# Redesigning an antibody against an Acidobacteriota L7Ae-family protein

The target was the ribosomal protein L7Ae/L30e/S12e/Gadd45 domain-containing protein from an Acidobacteriota bacterium.

Target sequence, possibly a single domain: MTKDQAVASPETLFGFAVRARILLVGRDNIARARGRLHFVLVTEDLSANSRDEILEDFRHYPVVACYTSAELEKLLGVRNTKVVGFRKSTLAQSIYLALKEHRIHSPA

Starting antibody Fv, with heavy (H:) and light (L:) chains each numbered sequentially: VH: EVQLVESGGGLVQPGGSLRLSCAASGFTFEAYHMSWVRQAPGKGLEWVSLILYFGGITYYADSVKGRFTISRDNSKNTLYLQMNSLRAEDTAVYYCARGTASIDSSYFEVWGQGTLVTVSS VL: DIQMTQSPSSLSASVGDRVTITCQASQDIDDDVNWYQQKPGKAPKLLIYDADNLYTGVPSRFSGSGSGTDFTFTISSLQPEDIATYYCQQSWEIPYTFGQGTKVEIK

Folding the sequences together gives this model.
């Protein structure tokens, strides 16, 4: 097995994501992005019904499920947030690579 | 006014090493992700490596992983590529390319003139 | 990894002709395709980004279209200075990948 290159932890990358303003917090802001997203993150503490609704709404994007809402608040400084969109960018691609093992949806 | 100028190419034996430099001017270097892209003689373009604007995070093509190291010195407006364990298939012109700022899609809008690396026994 | 299959590998056309080059991605990449021109001995030059946006200073005879997996680059009226090799490149995910190139010549 070849040794993998170090992929930066998502925790390291999130500080830069906030500074670069690539985050869209919540379903309404993500809907207004009008297709300029790389992927969507949902929290693990989202109910099954809410998750199903989110996956239908955002079926056109990759979706990852990672962190609780409380963990996301520590990482991003956002409160009571269970859905975050990441705008198209090199930084979003970098974050997605670090979270790809937590993917729960891929568009066709 | 925006310029990227590569240097450090040359002839090297298989298994050898070279360090490429790319001097940037005319723009805020630390605001941009940077890449190396190479082109073997008579062949197409191949992306080699990416470094994010803050310098701590790097990515590599599978063909160079473990052998090449990209780095940057934002205080000197300079991008580097350390190439170790060189092989004949690494023979190419190496281009320094400016990526986009953090918001836009990843395209290469500024390129250097390239520096030739020849690996031959 | 995303493969970009570019067609044709080469073509020959007369000044004033309409030239069309295609790229096919191995998966849906939205509109994240860029097109470059490279003249012999020179670095590539960006012409079109995000499938259909003309880069600043690029003549309007160049255009791009497509989304998903199928993309087209067009020169509406070929000029002598357009002799070059043209490349598509996907920017949807790392590692970024290029098509193999299309060499355009004048008859």
């Amino acid at each position: 097995m070849t040794k993998d290159q170090a992929v930066a932890s998502p925790e390291t990358l999130f500080g830069f994501a906030v500074r670069a303003r690539i985050l869209l917090v919540g379903r309404d802001n993500i809907a207004r992005a009008r297709g300029r997203l790389h992927f969507v993150l949902v929290t693990e503490d989202l109910s099954a019904n809410s998750r199903d609704e989110i996956l239908e709404d955002f079926r056109h994007y990759p979706v990852v499920a990672c962190y609780t809402s409380a963990e996301l608040e520590k990482l991003l400084g956002v409160r009571n947030t269970k859905v975050v969109g990441f705008r198209k960018s090199t930084l979003a691609q970098s974050i997605y690579l670090a979270l790809k093992e937590h993917r729960i949806h891929s568009p066709a | 006014e925006v310029q990227l100028v590569e240097s450090g190419g040359g002839l090297v034996q298989p298994g050898g090493s070279l360090r490429l430099s790319c001097a940037a001017s005319g723009f805020t270097f630390e605001a941009y992700h940077m890449s190396w892209v190479r082109q073997a003689p008579g062949k197409g373009l191949e992306w080699v490596s990416l470094i994010l604007y803050f310098g701590g995070i790097t990515y590599y093509a599978d063909s160079v992983k473990g052998r090449f190291t990209i780095s940057r010195d934002n205080s000197k407006n300079t991008l580097y590529l350390q190439m170790n364990s060189l092989r004949a298939e690494d023979t190419a012109v190496y281009y320094c390319a400016r990526g986009t700022a953090s918001i836009d899609s990843s395209y290469f809008e500024v390129w250097g003139q390239g520096t030739l690396v020849t690996v031959s026994s | 990894d995303i493969q970009m299959t570019q067609s044709p590998s080469s073509l020959s056309a007369s000044v004033g002709d309409r030239v069309t080059i295609t790229c096919q991605a191995s998966q849906d990449i939205d509109d994240d395709v860029n097109w470059y021109q490279q003249k012999p001995g020179k670095a590539p030059k960006l012409l079109i980004y995000d499938a259909d946006n003309l880069y600043t200073g690029v003549p309007s005879r160049f255009s791009g279209s497509g989304s998903g997996t199928d993309f087209t680059f067009t020169i509406s009226s070929l000029q002598p200075e357009d002799i070059a090799t043209y490349y598509c490149q996907q920017s949807w995910e790392i590692p970024y990948t290029f098509g193999q190139g299309t060499k355009v010549e004048i008859k």

All structures and binding effects described here were predicted by computer, not measured in a laboratory.

## Round 1

H:S105->F replaced a serine grazing target R36 and K88, while L:Y96->R replaced a tyrosine that lay against target Q93 and hydrogen-bonded to it. The pair was predicted to diminish binding sharply.

The variant could not be placed reliably on the target. Losing the tyrosine or crowding the serine's position could each have been responsible.

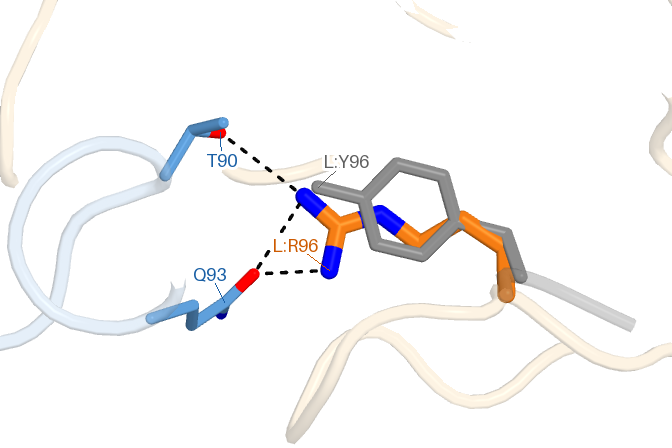
L:Y96->R near target T90 and Q93, with the old side chain gray, the new one orange and target residues blue. These views use one predicted model apiece and draw its polar contacts as dashes; the text goes by what most predictions agree on, which may be fewer bonds.

## Round 2

H:F54->A removed a ring resting on target F16, and L:E93->Y replaced a glutamate that brushed target Q93 and K100. The predicted effect was strongly negative.

No dependable binding geometry emerged. Alanine may have been too small to cover F16, though the lost negative charge near K100 could also have mattered.

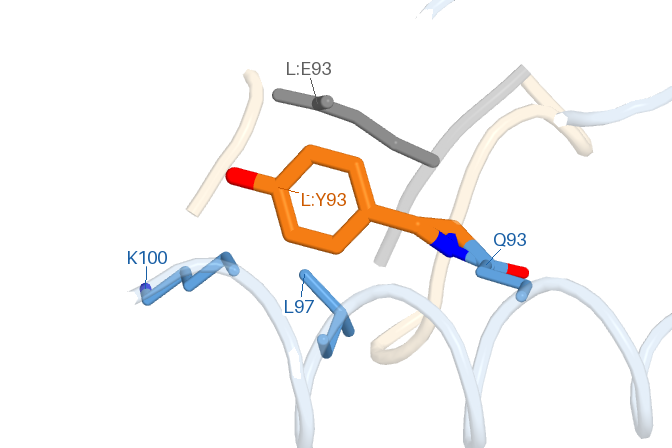
L:E93->Y with target Q93, L97 and K100.

## Round 3

L:D31->V replaced an aspartate salt-bridged to target K88, and L:E93->T changed the glutamate near Q93 and K100 again. This variant badly underperformed in silico.

Its placement was uncertain. Both replacements removed an acid near a target lysine, suggesting that charge matching mattered here.

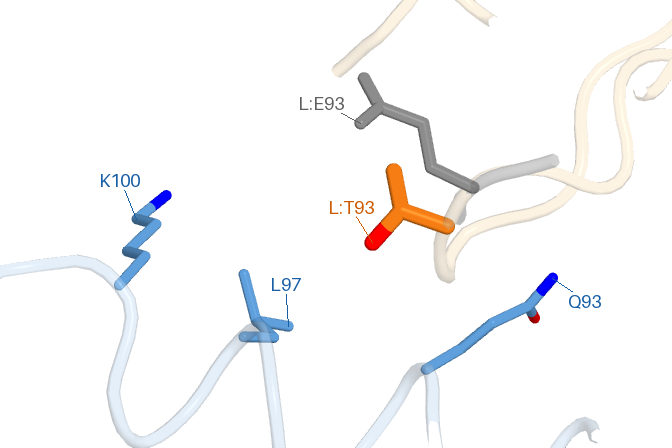
L:E93->T beside target Q93, L97 and K100.

## Round 4

H:F54->V shrank the side chain on target F16, while H:D104->W replaced an aspartate that skimmed target K88, S89 and T90. The combination was predicted to be neutral, and the incumbent stayed.

The valine still reached F16, and the tryptophan lay against target R87. L:D30 and L:W92 gained packing with K88, while H:L50 lost T90. These gains and losses may have cancelled out.

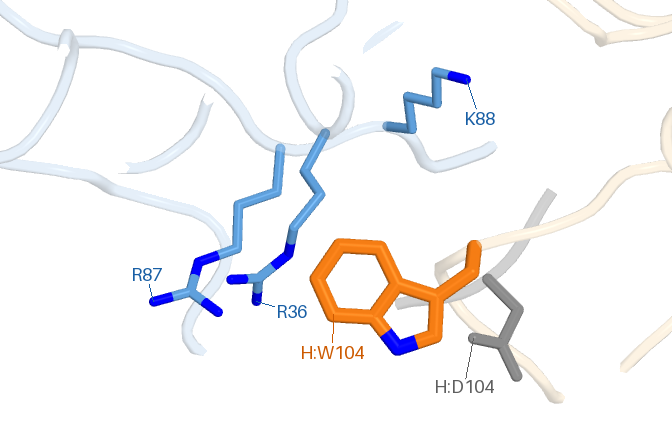
H:D104->W with target R36, R87 and K88.

## Round 5

H:Y59->T replaced a tyrosine that touched target S94 and L97 and hydrogen-bonded to S94. L:D32->A removed an aspartate nestled against target K88 in a salt bridge. Together they were predicted to be deleterious.

The threonine kept only L97, the alanine made no lasting contact, and H:I57 lost target A8. New packing by H:L52 against target T90 and L91, and by H:I103 against S89, apparently could not make up for the missing polar bonds.

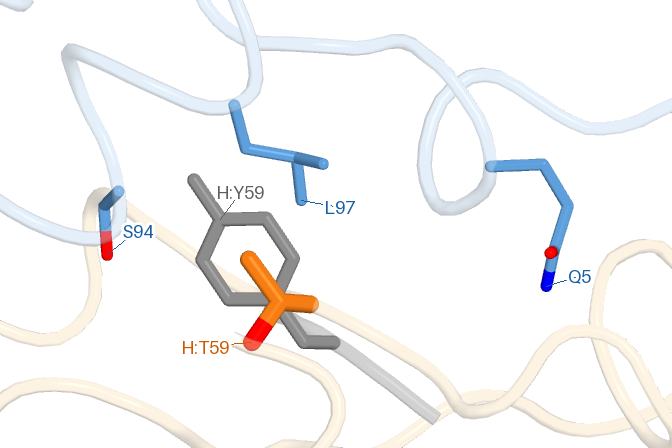
H:Y59->T near target Q5, S94 and L97.

## Round 6

H:D104->F changed the aspartate at the edge of target K88, S89 and T90, and L:D32->L changed a salt-bridge partner of K88. Binding was predicted to diminish greatly.

The modelled complex was unreliable. Two greasy side chains probably offered little to a lysine that had been surrounded by acids.

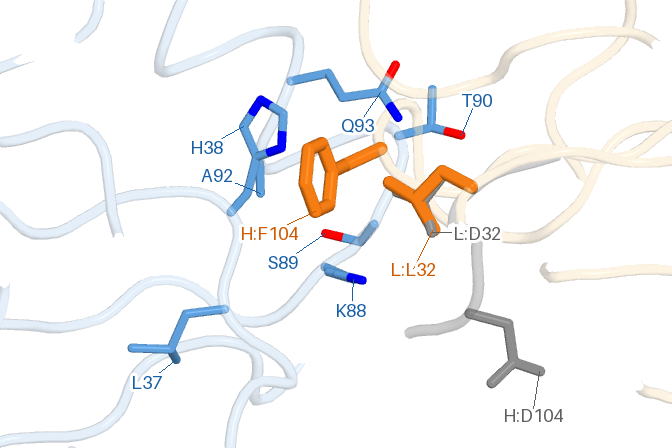
H:D104->F and L:D32->L overlaid on the incumbent's pose, near target H38, K88, T90 and Q93.

## Round 7

H:Y53->L replaced a tyrosine in glancing contact with target F16, while L:Y96->V replaced the one bonded to target Q93. The pair was predicted to be highly deleterious.

No clear binding mode was found. Valine lacks tyrosine's reach and hydroxyl, so losing Q93 was a plausible cause, though the heavy-chain replacement could have contributed.

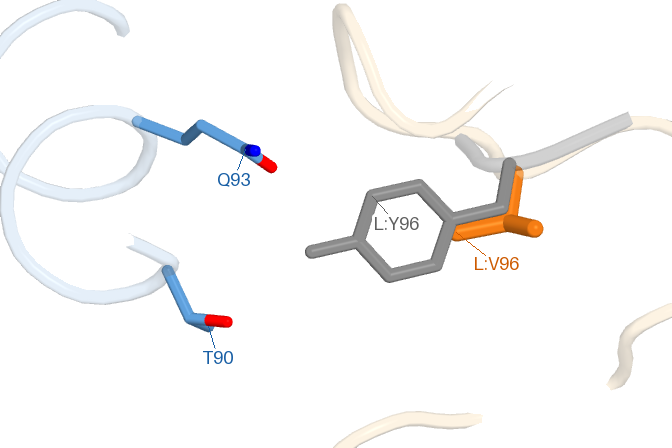
L:Y96->V overlaid on the incumbent's pose, with target T90 and Q93.

## Round 8

H:S106->A removed a hydroxyl hydrogen-bonded to target T90, and L:D32->Y exchanged an acid paired with target K88 for a ring. The design fell far short of the incumbent in silico.

Its position on the target was unresolved. Each replacement gave up a specific polar interaction, and either loss might explain the result.

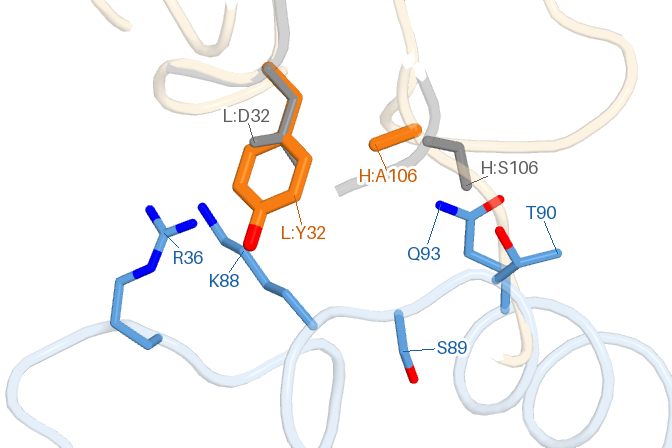
L:D32->Y and H:S106->A overlaid on the incumbent's pose, near target R36, K88, T90 and Q93.

## Round 9

H:G99->L and H:A101->D enlarged two residues in the third heavy-chain loop, neither of which had a steady target contact. They were predicted to boost binding, and the variant became the incumbent.

The leucine only grazed target T90, but the aspartate settled against S89 and T90, hydrogen-bonding to both the backbone and side chain of T90. Elsewhere, H:F54 gained target L91, and H:D104 gained contact with R36 and a salt bridge to R87, while H:L50 lost T90. The added polar bonds probably helped, although the leucine may also have shaped the loop.

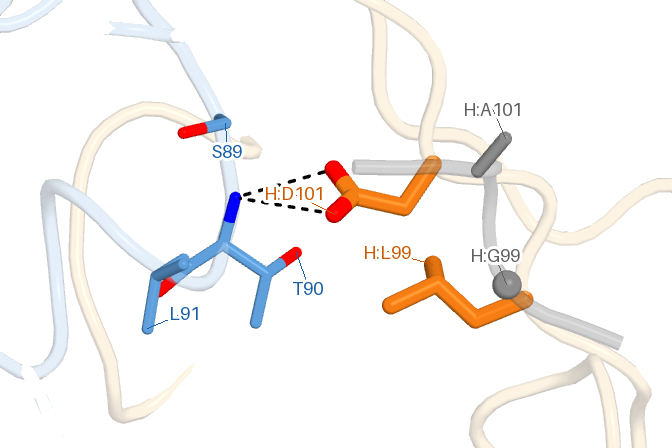
H:A101->D and H:G99->L with target S89, T90 and L91.

## Round 10

L:D31->F and L:D32->E changed two neighboring aspartates, both salt-bridged to target K88. The predicted effect was large and negative.

No trustworthy complex resulted. Phenylalanine removed one charge, and glutamate, although still acidic, may have been too long to preserve the other bridge.

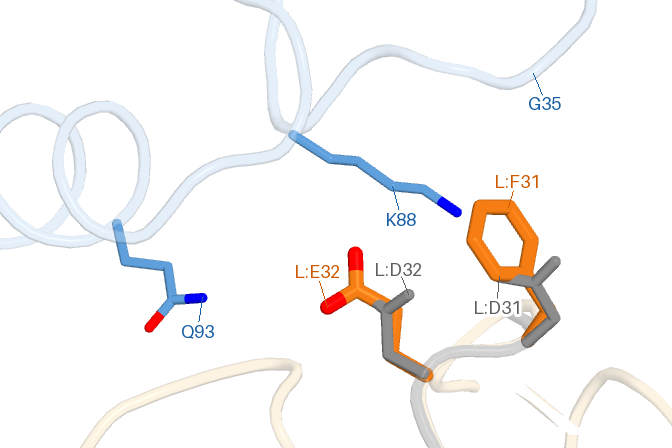
L:D32->E and L:D31->F overlaid on the incumbent's pose, with target G35, K88 and Q93.

## Round 11

H:D104->F replaced an aspartate that now bridged target R36 and R87 and shared a backbone hydrogen bond with K88. L:Y96->I replaced a tyrosine now hydrogen-bonded to target T90 and Q93. The variant underperformed heavily in silico.

Its binding geometry was indeterminate. Neither new side chain could supply those salt bridges or hydrogen bonds. Since tryptophan had been tolerated at H:104 in round 4, albeit in an earlier design, the tyrosine was perhaps the greater loss.

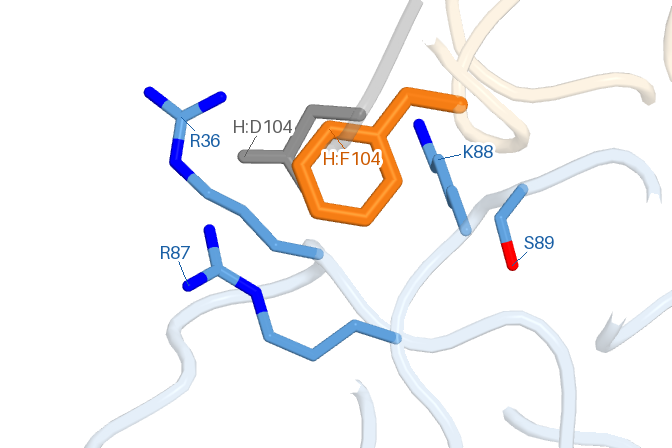
H:D104->F overlaid on the incumbent's pose, near target R36, R87, K88 and S89.

## Round 12

H:S102->D replaced a serine that brushed target K88, while H:S106->T added a methyl group to the serine bonded to target T90. The pair was predicted to be beneficial and was carried forward.

The threonine hydrogen-bonded to both T90 and Q93, whereas the aspartate had no persistent contact. H:I57 gained target F16, but H:D101 lost its packing with S89 and H:D104 its bridge to R36. Branching may have oriented the hydroxyl better, and extra negative charge may have suited the nearby basic residues.

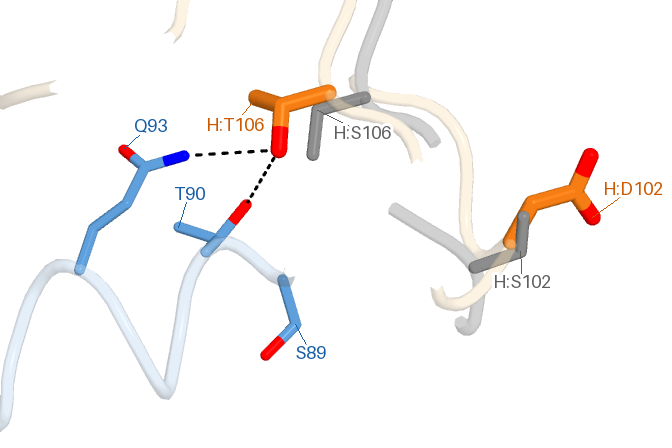
H:S106->T and H:S102->D with target S89, T90 and Q93.

## Round 13

H:T106->K replaced the threonine bonded to target T90 and Q93, and L:D31->W replaced an aspartate now bridging target R36 and K88. A steep drop in binding was predicted.

The antibody found no convincing placement. Removing an acid and adding a long cation probably clashed with this basic surface.

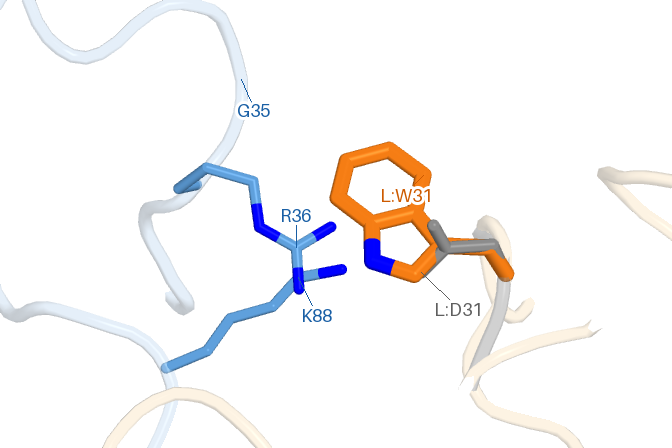
L:D31->W overlaid on the incumbent's pose, with target G35, R36 and K88.

## Round 14

H:F54->Y added a hydroxyl to the ring touching target F16 and L91. L:S91->A trimmed a serine whose backbone hydrogen-bonded to target Q93. The predicted effect was negative.

Both new residues kept those contacts, but H:I103 lost its packing with target R87, and H:D104 with R36. The direct contacts did not explain the decline, so a shift in the neighboring loop was one possibility.

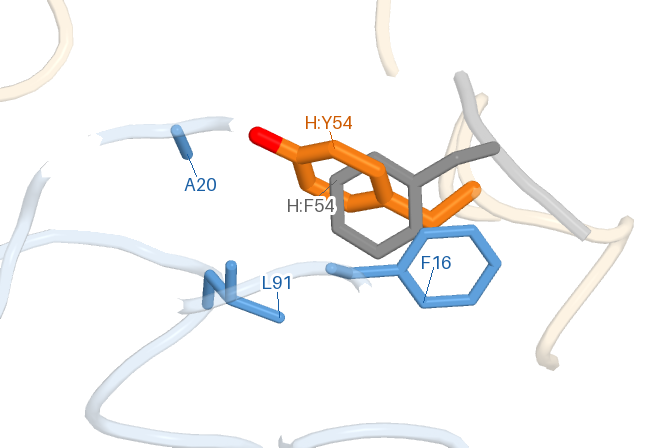
H:F54->Y near target F16, A20 and L91.

## Round 15

H:L52->D put a charge in place of a leucine resting against target T90, and L:I94->T replaced an isoleucine skimming target Q93 and S94. The combination was predicted to be severely deleterious.

The model gave no dependable arrangement. Burying an aspartate where leucine had sat was probably costly, though both replacements removed nonpolar surface.

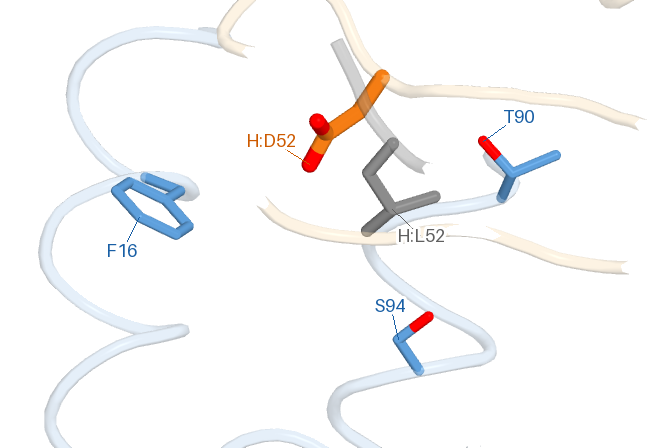
H:L52->D with target F16, T90 and S94.

## Round 16

H:G56->Y replaced a glycine faintly touching target A6, while H:I103->W enlarged an isoleucine lying against target R87. This design underperformed by a wide margin in silico.

The tyrosine merely grazed target F16, and the tryptophan held no steady contact. H:D101 regained S89, but H:D104 lost its backbone bond to K88 and H:T106 its bond to Q93. The added bulk seems to have disturbed the loops without providing useful packing.

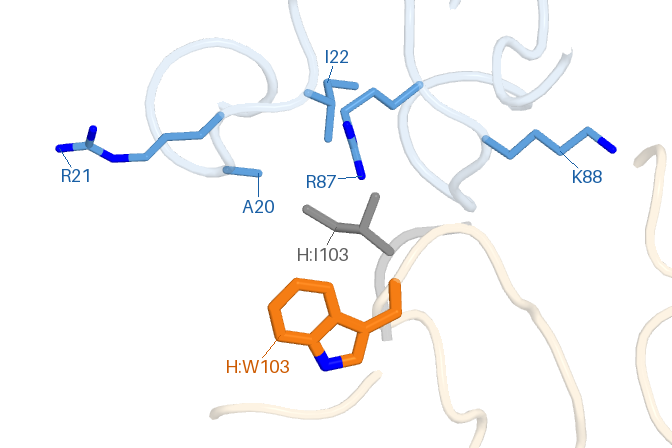
H:I103->W near target A20, I22, R87 and K88.

## Round 17

H:L52->D again replaced the leucine against target T90, this time with H:T106->S, which changed the threonine bonded to T90 and Q93. Binding was predicted to diminish markedly.

The complex was again poorly defined. Serine had worked at H:106 in earlier incumbents, so suspicion fell mainly on the aspartate shared with round 15.

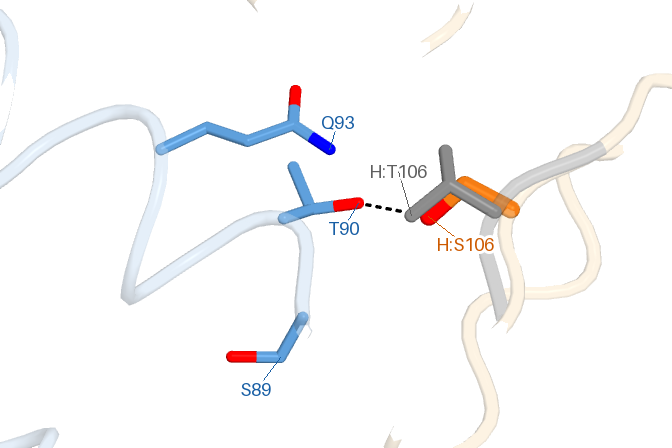
H:T106->S with target S89, T90 and Q93.

## Round 18

H:F54->Y revisited the ring on target F16 and L91, now alongside H:G55->P, which replaced a glycine brushing target A6 and F16. The variant outperformed the incumbent in silico and took its place.

The tyrosine kept both contacts, the proline settled against F16, and H:I57 gained target L13. Proline may have stiffened the loop while adding nonpolar surface. The contrast with round 14 pointed to the partner replacements, but the tyrosine's own effect remained unknown.

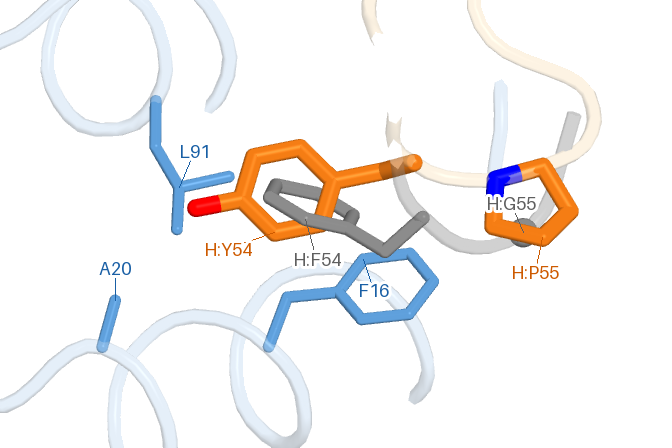
H:F54->Y and H:G55->P with target F16, A20 and L91.

## The final design

The round 18 design was the best overall, with a confidently modelled interface and far better predicted binding than the start. It carried H:F54->Y, H:G55->P, H:G99->L, H:A101->D, H:S102->D and H:S106->T, leaving the light chain unchanged.

Final sequence: VH: EVQLVESGGGLVQPGGSLRLSCAASGFTFEAYHMSWVRQAPGKGLEWVSLILYYPGITYYADSVKGRFTISRDNSKNTLYLQMNSLRAEDTAVYYCARLTDDIDSTYFEVWGQGTLVTVSS VL: DIQMTQSPSSLSASVGDRVTITCQASQDIDDDVNWYQQKPGKAPKLLIYDADNLYTGVPSRFSGSGSGTDFTFTISSLQPEDIATYYCQQSWEIPYTFGQGTKVEIK

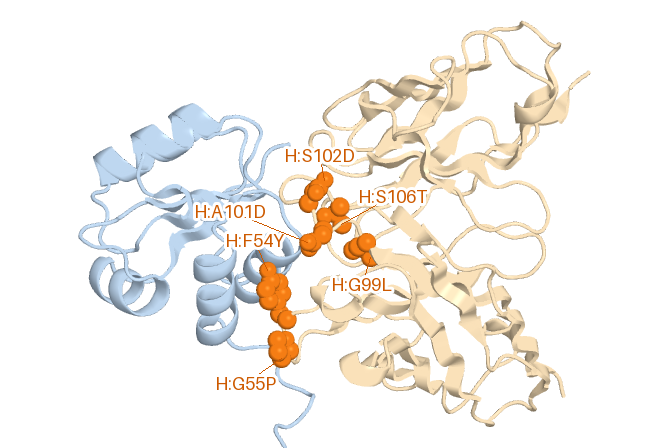
The final complex, with the target pale blue, the binder pale orange and side chains that differ from the start as orange spheres.

## What this target wants

The predictions favored acids facing the target's basic loop and strand: L:D30, L:D31 and L:D32 around K88, and H:D104 at R87, with H:I103 alongside. They also favored nonpolar cover for target L13, F16 and L91, supplied by H:Y54, H:P55 and H:I57, and for H38 and P62, supplied by L:W92.

Along the helix bearing target T90, Q93 and S94, the models preferred hydrogen-bonding groups: H:H33 at T90, L:Y96 and the L:S91 backbone at Q93, and H:Y59 at S94, its ring also covering L97. A small hydroxyl-bearing residue suited H:106. Some bonds that accompanied gains, including those of H:D101 and H:T106, did not persist in the final model.

The predictions argued against replacing L:D31, L:D32 or L:Y96, putting charge at H:52 or H:106, and adding large rings at H:56 and H:103. Because every replacement was tested in a pair, these preferences are inferences and still await experiment.